# Nanobody design against an actinomycete dihydrofolate reductase

The target is dihydrofolate reductase from Actinomycetes, the enzyme that reduces dihydrofolate to tetrahydrofolate. The sequence used may be one domain of the protein. The binder is a nanobody, a single antibody domain that reaches its target mainly through three loops, CDR1, CDR2 and CDR3. Everything said here about structure or binding was computed; none of it was measured.

Target sequence: MNVGLIWAQTPDGVIGAGNAIPWRLPEDMAHFKATTLGHPVVMGRKTWDSLPPRFRPLSGRRNIVVTRDARWEAEGAERAGSVSQALEIAARSTEALDIAARSTEPTATVWVIGGGEIYRAALPHATTLSVTEVDTTVPGDTHAPTPGPQWQPAEDRGWATSATGLRYRIRTYTRPAAPRP

Starting nanobody: EVQLVESGGGLVQPGGSLRLSCAASGFTISSGFMAWFRQAPGKEREGVSGIIPLVGITYYADSVKGRFTISSDNAKNTVYLQMNSLRPEDTAVYYCARGNGFFYPNLEPEYFDYWGKGTLVTVSS

This is the structural model for those sequences.
């Protein structure tokens, strides 16, 4: 089971403002869907709450929500008490029974989709990052984690111009899985 | 409990102005995406304007750009819509709504989970 993190950020690392993404980038929304569809997704409670009602849960994906509130439950979500537990839950095979058509992809990956605290807790477990750089400056209250130098570029689509006029670049970073206790 | 209470509607002549207010309770507006919608008789509810109150970033439907201004007073937990140069086609019930911004800010009604009861704006022709 590979652990991947996916996010979009400004050059100064902003990923959100008040539980909202402060830019319009439909191409990144399409990238998010293409990357995560058919895979388990792990998110914090605030990120779950920020999903629009028609997208809560995100269809075609197991939705795993990290919260310390042991009594929390929501239709379409699996609760975890920590990021480590969420990754354990994601690694438990639903065998293909629940997501068979979506889970025929060659590499099993769980995607961590936010927010900032959850990314930071998940980063030590990750071997893949999908990072969209958005060439804009906006104020924000949530920032991306800072990956260390062990993260190497594996795919770079180059700079492109969105239909909204924003310039953006989607890059994939990888690192070897560390032998850890 | 989340509540949104609109006020400031009324009758105005074409070319006139109105300022709508939306007082929020049960949550802090700076933690989300706030919007105004409107619904004219026999039409579907449509997005008018939105704001991310924490950072002051605003959005407008093409039909109202340059005429309407959305703003917020975070200390009062209130969102405003200043409507200038009003036209008869602006006649509608105006609703305040709280939305979700995980993907990106959007003025589609299905992206909003809480709604006020609305305030009527009539622009007489």
């Amino acid at each position: 089971m590979n652990v991947g993190l996916i996010w979009a950020q400004t050059p100064d690392g902003v990923i959100g403002a008040g539980n909202a993404i402060p830019w319009r980038l439909p191409e990144d929304m399409a990238h998010f869907k293409a990357t995560t569809l058919g895979h388990p997704v792990v998110m914090g409670r605030k990120t779950w709450d920020s999903l629009p009602p028609r997208f809560r849960p995100l269809s075609g994906r197991r939705n795993i929500v990290v919260t310390r509130d042991a009594r929390w439950e929501a239709e379409g979500a699996e609760r975890a008490g920590s990021v480590s537990q969420a990754l354990e839950i994601a690694a438990r095979s639903t065998e293909a029974l629940d997501i068979a058509a979506r889970s025929t992809e060659p590499t099993a990956t769980v995607w961590v989709i936010g927010g900032g605290e959850i990314y930071r807790a998940a980063l030590p477990h990750a071997t893949t990052l999908s990072v969209t750089e958005v060439d804009t400056t906006v104020p924000g209250d949530t920032h991306a984690p800072t990956p260390g130098p062990q993260w190497q570029p594996a795919e770079d689509r180059g700079w492109a111009t969105s239909a909204t006029g924003l310039r953006y670049r989607i890059r994939t970073y990888t690192r070897p899985a560390a032998p850890r206790p | 409990e989340v509540q949104l209470v609109e006020s400031g509607g009324g009758l105005v002549q074409p070319g006139g102005s109105l300022r709508l207010s939306c007082a929020a309770s049960g949550f802090t507006i700076s933690s989300g995406f706030m919007a105004w919608f409107r619904q004219a008789p026999g039409k579907e509810r449509e997005g008018v304007s939105g704001i991310i109150p924490l950072v002051g970033i605003t959005y407008y439907a093409d039909s109202v750009k340059g005429r309407f201004t959305i703003s917020s007073d975070n200390a009062k937990n209130t969102v405003y819509l200043q409507m200038n140069s009003l036209r008869p086609e602006d006649t509608a019930v105006y609703y305040c709504a709280r939305g979700n911004g995980f993907f990106y800010p959007n003025l589609e009604p299905e992206y909003f989970d809480y709604w006020g009861k609305g305030t009527l704006v009539t622009v007489s022709s």

Numbering runs straight along each chain, so it does not follow antibody conventions. The site on the target combines a loop from G18 to R24, a helix and loop from T47 to R56, and a strand and loop around P139 to D141. M29 and F32 add greasy helix surface, and R24, R54 and R56 add positive charge.

In the starting design, CDR2 lay against the target's A17, G18 and P139 region. CDR3 did most of the remaining work, with the binder's F102 and F103 among M29, F32, P52 and their neighbors. Each variant below was compared with the working design, meaning the best one so far.

## The CDR2 tip and the glycine in CDR3

The first variant combined L54I and G101P. In the binder's CDR2, L54 packed on the target's G18 and D141. In CDR3, G101 paired backbone to backbone with the target's I21. Together the mutations were predicted to be severely damaging, and the working design stayed as it was. The model did not place this variant reliably, so its new contacts can't be read. One likely problem is that proline lacks a backbone N–H and stiffens the chain at a spot where the backbone itself was bonding.

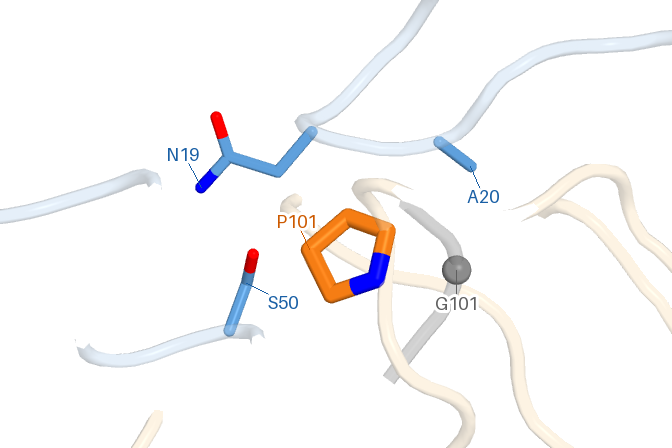
Close-up of G101P, with the old side chain in gray, the new one in orange and the target's N19, A20 and S50 in blue. Each close-up shows one of several predicted models, with close polar atoms joined by dashes; the text follows the consensus of the predictions, so the two can differ.

The next variant stayed in CDR2 with L54N and V55K. L54 had the contacts just described, and its neighbor V55 packed on the target's A17 and P139. Predicted affinity was far lower, so neither mutation was kept. Again there was no dependable pose to inspect. Both changes replaced a greasy side chain with a polar or charged one, which probably suits the small, largely nonpolar surface of A17 and P139 poorly.

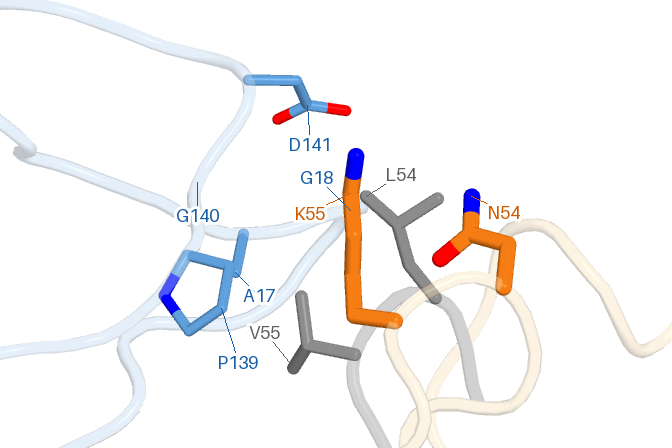
Close-up of V55K and L54N, with the target's A17, G18, P139, G140 and D141.

## CDR1 and the CDR3 aromatics

S31T and F103W came next. S31, in CDR1, made a hydrogen bond from its backbone to the target's N19. F103, in CDR3, sat among the target's M29, F32, P52, F55 and L58. The pair was predicted to weaken binding, and the working design was unchanged. The interface was not modelled with confidence, so any reason is tentative: tryptophan is larger than phenylalanine and may not have fitted among so many neighbors.

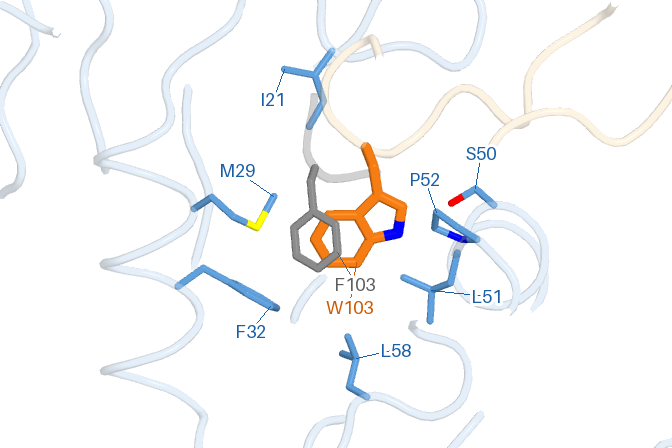
Close-up of F103W, with the target's I21, M29, F32, S50, L51, P52 and L58.

A four-mutation variant followed: S31T, L54I, G101Y and F103L, all at positions whose contacts have been described. It was predicted to be heavily damaging and was dropped. With no trustworthy pose and four simultaneous changes, the blame can't be assigned. Tyrosine does add a large side chain where glycine had none, and leucine removes the aromatic ring at 103; either could plausibly hurt.

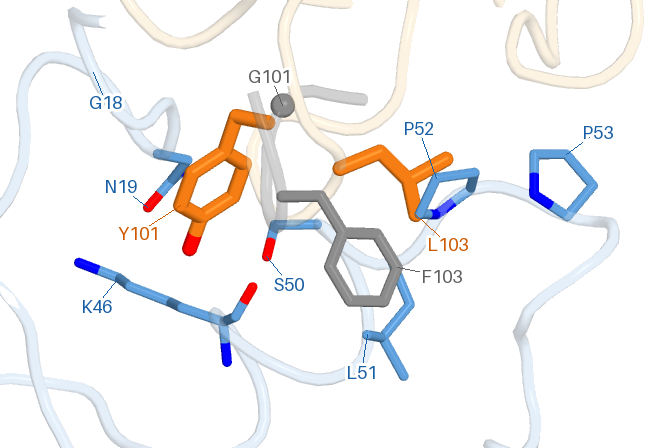
Close-up of F103L and G101Y, with the variant laid onto the earlier design's pose and the target's G18, N19, K46, S50, L51, P52 and P53 drawn.

## The second half of CDR3

Y104G and D113E were tried together. Y104 packed on the target's R24, P26 and M29, while D113, near the end of CDR3, packed on P53. This combination was predicted to be strongly advantageous and became the working design. G104 only grazed I21 and W23, but E113 kept P53 and formed a salt bridge with the target's R56. The binder's P105 also gained packing on W23, while S31 lost its bond to N19 and F103 lost L58. The opposite charges of E113 and R56 may have helped, though the contacts don't show how much each mutation contributed.

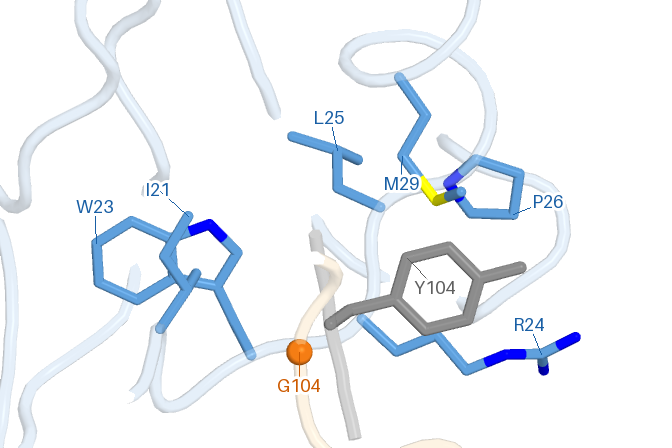
Close-up of Y104G, with the target's I21, W23, R24, L25, P26 and M29.

The next variant carried F103P and Y111A. In the new working design, F103 packed on the target's M29, P52 and F55, and Y111 shared P52 and F55 with it. Predicted affinity fell sharply, and both aromatics stayed. The model gave no clear placement for the variant. Losing two aromatic rings from the same greasy patch is a plausible cause, but the two losses can't be separated.

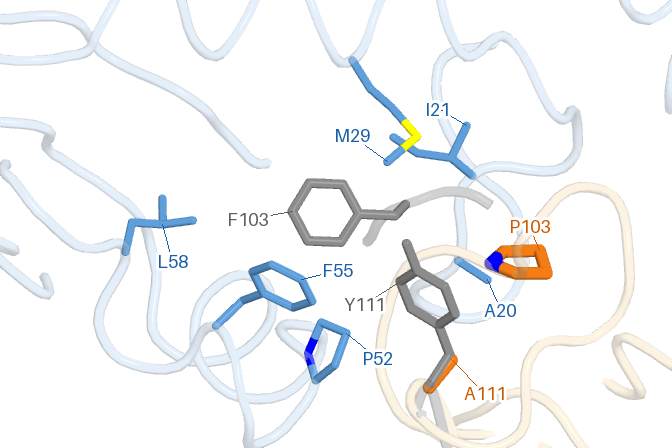
Close-up of F103P and Y111A, with the variant laid onto the earlier design's pose and the target's A20, I21, M29, P52, F55 and L58 drawn.

## CDR1 and the start of CDR3

G32Y and N100D paired a CDR1 change with one early in CDR3. G32 held a backbone-to-backbone hydrogen bond with the target's G18. N100 packed on S50, L51 and P52, and its side chain bonded to the backbone of D49. The variant was predicted to be damaging, so the working design stood. Y32 did bond to and pack on N19, and the binder's S31 and G101 gained backbone pairings with N19. However, the G18 pairing disappeared, L54 lost G18, and D100 kept its packing but not the bond to D49. A negative charge placed near the target's own D49 is one likely handicap.

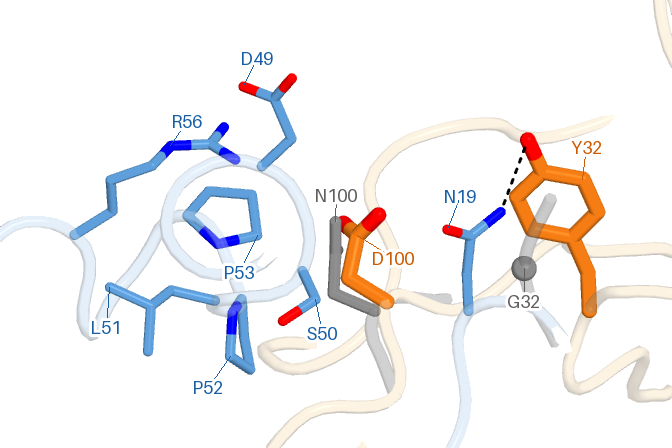
Close-up of N100D and G32Y, with the target's N19, D49, S50, L51, P52, P53 and R56.

## The CDR2 edge and the central CDR3 ring

Y59D and F103T were combined next. The side chain of Y59, in CDR2, bonded to the backbone of the target's P22, and F103 still packed on M29, P52 and F55. The pair was predicted to weaken binding and was not carried forward. D59 merely skimmed R24. T103 kept P52 and F55 but lost M29, which the binder's F102 picked up. Threonine is smaller than phenylalanine and has no ring, so it probably filled this greasy spot less well.

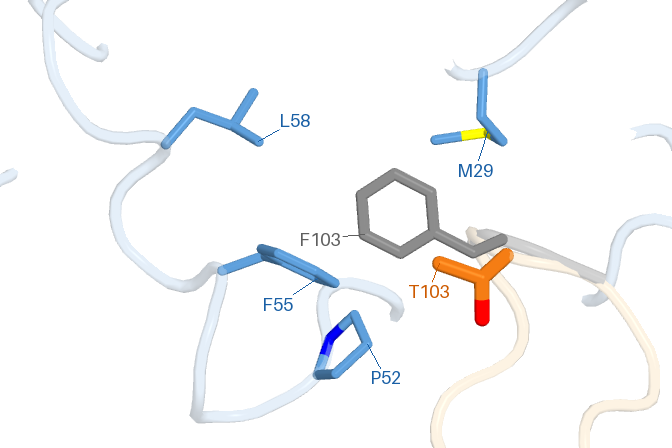
Close-up of F103T, with the target's M29, P52, F55 and L58.

## CDR1 and CDR2 beside the target's strand

S31T returned, this time with V55F. S31 now made only slight contact with the target's G18, and V55 packed on A17 and P139. Predicted affinity was higher, and the variant became the working design. T31 touched G18 no more than serine had. F55 kept A17 and P139 and added G140 and D141, while the binder's I52 gained A20 and L54 lost both G18 and D141. The larger aromatic side chain probably covered more of this surface, although S31T came along with it.

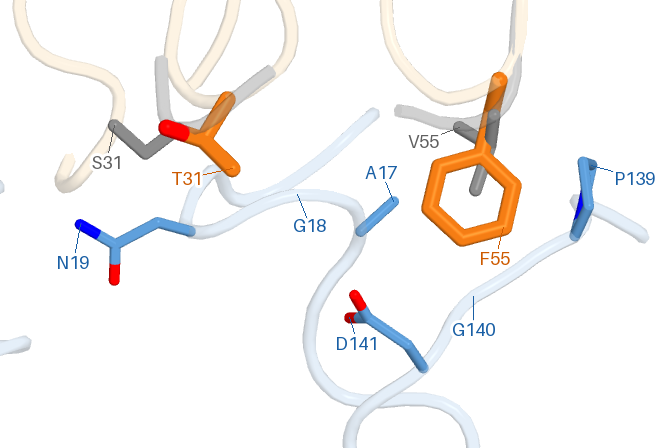
Close-up of V55F and S31T, with the target's A17, G18, N19, P139, G140 and D141.

## The two ends of CDR3

N100W and E113D changed both ends of the loop. N100 packed on the target's S50, L51 and P52 and bonded to the backbone of D49; E113 packed on P53 and held its salt bridge with R56. The variant was predicted to be advantageous and was adopted, which returned position 113 to its original aspartate. W100 gave up D49 and S50 but lay against L51, P52 and P53. D113 kept P53 and switched its salt bridge to R54. Elsewhere L54 regained G18, E110 lost its packing and salt bridge with R54, and Y111 lost P52. Aromatic side chains often pack well on prolines, which may explain the gain at 100.

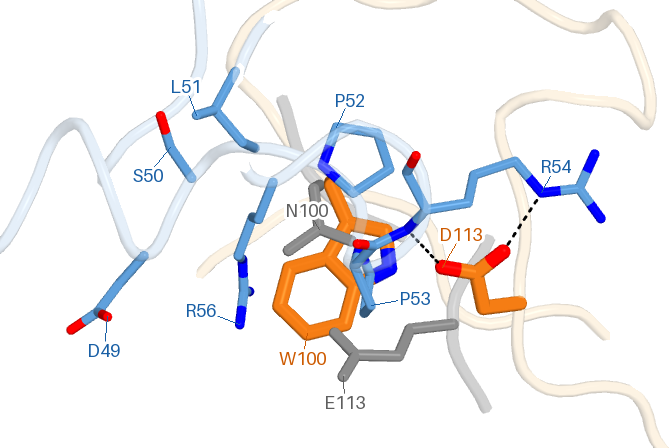
Close-up of N100W and E113D, with the target's D49, S50, L51, P52, P53, R54 and R56.

## Middle CDR3, from 101 to 105

F103I and P105R came next. F103 packed on the target's M29, P52 and F55, and P105 on P22, W23 and R24. Together they were predicted to be severely damaging, and the working design was retained. No reliable contacts were available for the variant. Arginine at 105 would put a positive charge close to the target's R24, and isoleucine would remove the ring at 103; both are reasonable suspects.

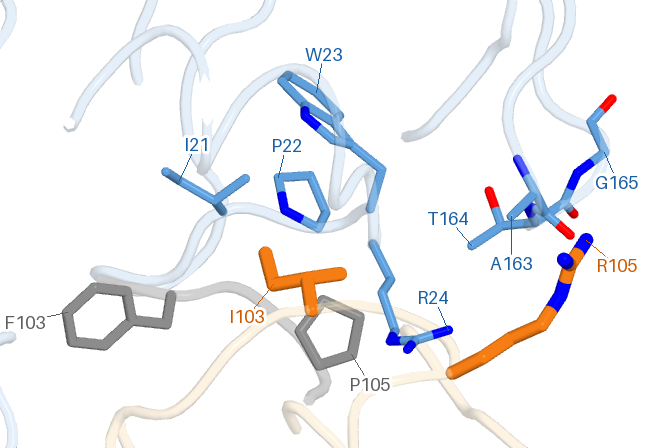
Close-up of F103I and P105R, with the variant laid onto the earlier design's pose and the target's I21, P22, W23, R24, A163, T164 and G165 drawn.

F55Y and G101N were then tested together. The binder's F55 packed on the target's A17, G18, P139, G140 and D141, and G101 paired backbone to backbone with both I21 and S50. Predicted affinity was far lower, so the working design remained. Y55 bonded to D141 but packed only on A17 and P139. N101 kept both backbone pairings and added contacts with N19 and A20, including a side-chain bond to N19's backbone, while F102 lost I113. The new bonds evidently did not compensate, and the contacts alone don't explain so large a drop.

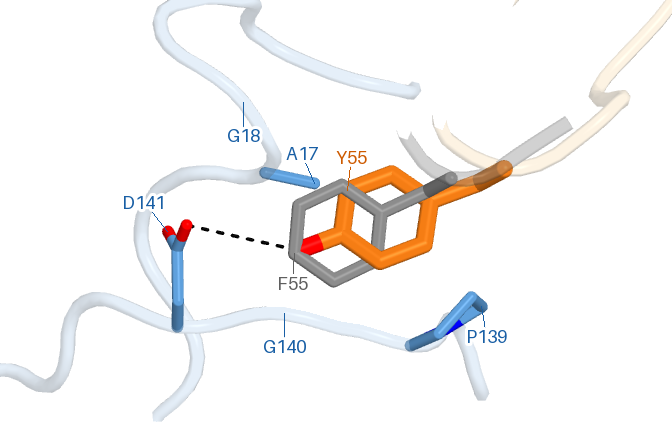
Close-up of F55Y, with the target's A17, G18, P139, G140 and D141.

## CDR2 with the acidic end of CDR3

In the following variant, F55T joined D113N. F55 had the broad contacts just listed, and D113 packed on P53 with a salt bridge to the target's R54. The combination was predicted to be highly damaging and was rejected. T55 retained only P139, and N113 kept P53 without the salt bridge. G32 also lost its pairing with G18, and P105 lost P22. A small side chain at 55 and a missing charge at 113 may both have contributed.

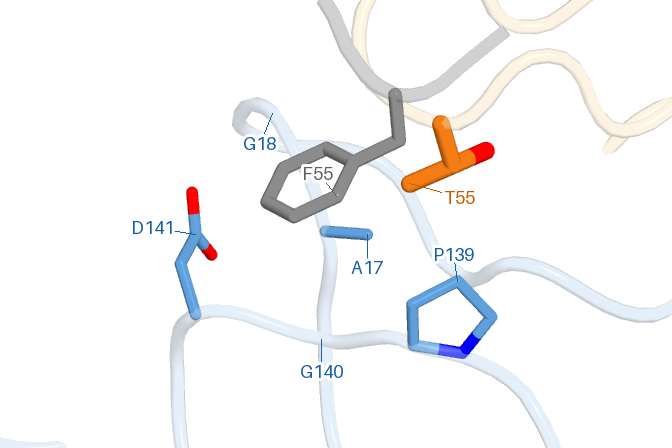
Close-up of F55T, with the target's A17, G18, P139, G140 and D141.

G101I and E110D followed. G101 still paired with I21 and S50, and the backbone of E110 bonded to the target's R54. This variant, too, was predicted to weaken binding greatly, and nothing was carried over. I101 packed on A20 but lost both backbone pairings, while D110 packed on R54 and formed a salt bridge with it. The pairing of G32 with G18 and the packing of L54 on G18 and F102 on I113 also vanished. Isoleucine's bulk probably disturbed a place where the backbone needs to come close.

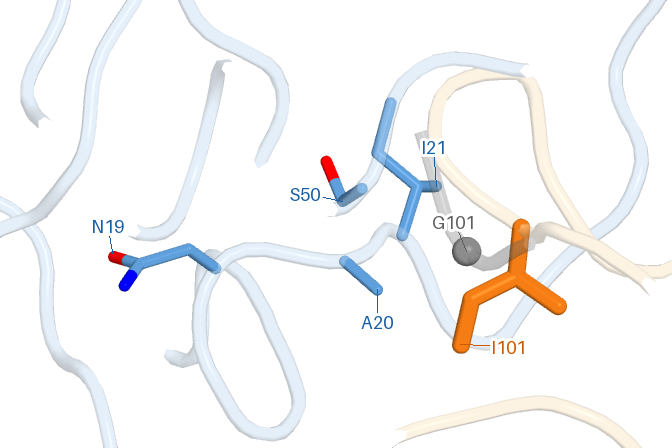
Close-up of G101I, with the target's N19, A20, I21 and S50.

F55T then reappeared with a different partner, E110F. The starting contacts were unchanged: F55 across A17, G18 and P139 to D141, and E110 through its backbone to R54. The result was again predicted to be strongly damaging, leaving the working design in place. T55 kept only A17. F110 retained the backbone bond and packed on the target's R54 and F55, but G32 lost G18 and F102 lost I113. Threonine's small size again fits the shrunken CDR2 contact.

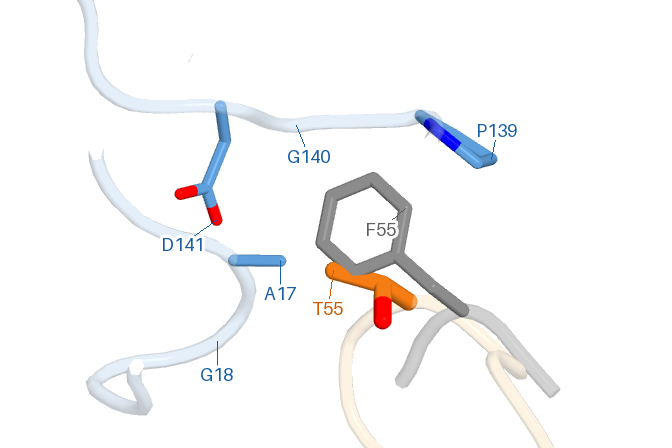
Close-up of F55T, with the target's A17, G18, P139, G140 and D141.

## CDR3 against the target's W23 and P53

Four mutations came together here: F33Y, W100F, P105L and N106I. F33, in CDR1, had no steady contact with the target. W100 packed on L51, P52 and P53, P105 on P22, W23 and R24, and N106 barely met R24. The set was predicted to strengthen binding and became the working design. Y33 still made no steady contact. F100 kept its three neighbors and added S50, I106 reached M29, and L105 packed on P22 and W23 while its backbone bonded to W23 and R24. I57 gained P22, Y59 exchanged its bond to P22 for packing on R24, and E110 packed on R54, though G32 lost G18. More greasy contact is a likely reason, but no single mutation can claim the gain.

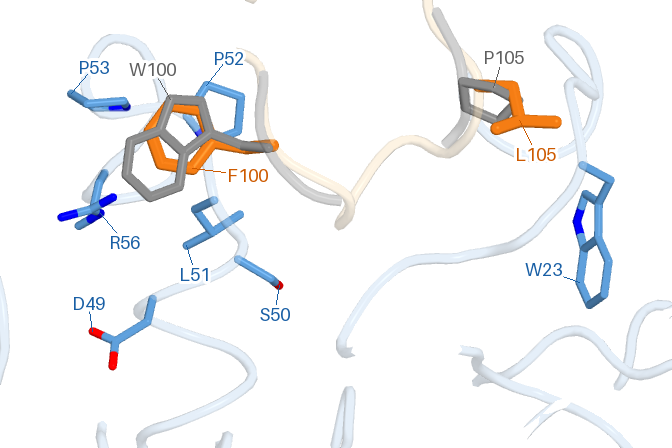
Close-up of W100F and P105L, with the target's W23, D49, S50, L51, P52, P53 and R56.

That last variant was the best overall, with predicted affinity far higher than the starting design's.

Final nanobody: EVQLVESGGGLVQPGGSLRLSCAASGFTISTGYMAWFRQAPGKEREGVSGIIPLFGITYYADSVKGRFTISSDNAKNTVYLQMNSLRPEDTAVYYCARGFGFFGLILEPEYFDYWGKGTLVTVSS

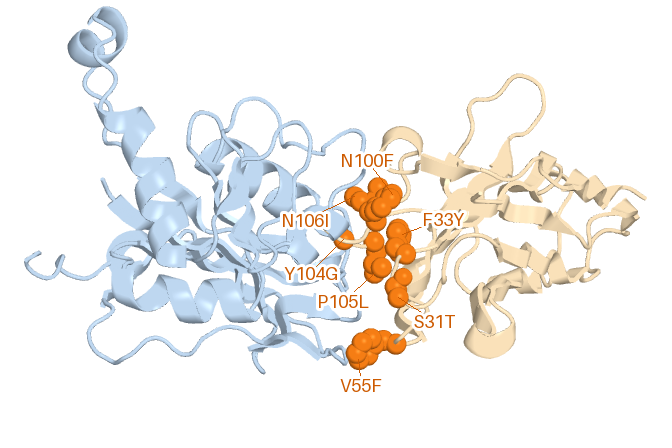
The whole final complex, with the target in pale blue, the binder in pale orange and the side chains that differ from the start as orange spheres.

## What this target wants from a binder

The predictions favor a greasy, aromatic CDR3 core. Phenylalanine at 103 is the safest choice: tryptophan, leucine, proline, threonine and isoleucine all appeared in weaker variants, though never alone. F102, which was never varied, packs beside it on the target's F32, T47, S50, L51 and I113. Position 100 favors an aromatic facing L51, P52 and P53, while aspartate there came with a loss.

Position 101 should stay glycine, since its backbone pairs with I21 and S50. Proline, tyrosine, asparagine and isoleucine all came with large losses, even when asparagine kept those pairings. In CDR2, position 55 favors phenylalanine spread over A17 to D141. Lysine, tyrosine and threonine fared badly, threonine with two different partners.

Near W23 and M29, leucine at 105 and isoleucine at 106 look favorable, with glycine at 104; arginine at 105 is best avoided. An acid at 113 suits the target's arginines. Both aspartate and glutamate served in successful variants, although the final model shows D113 packing on P53 without a salt bridge. There, E108 makes the salt bridge, with R24.

Most of these lessons come from mutations made together, so they are best treated as strong hints and tested one at a time.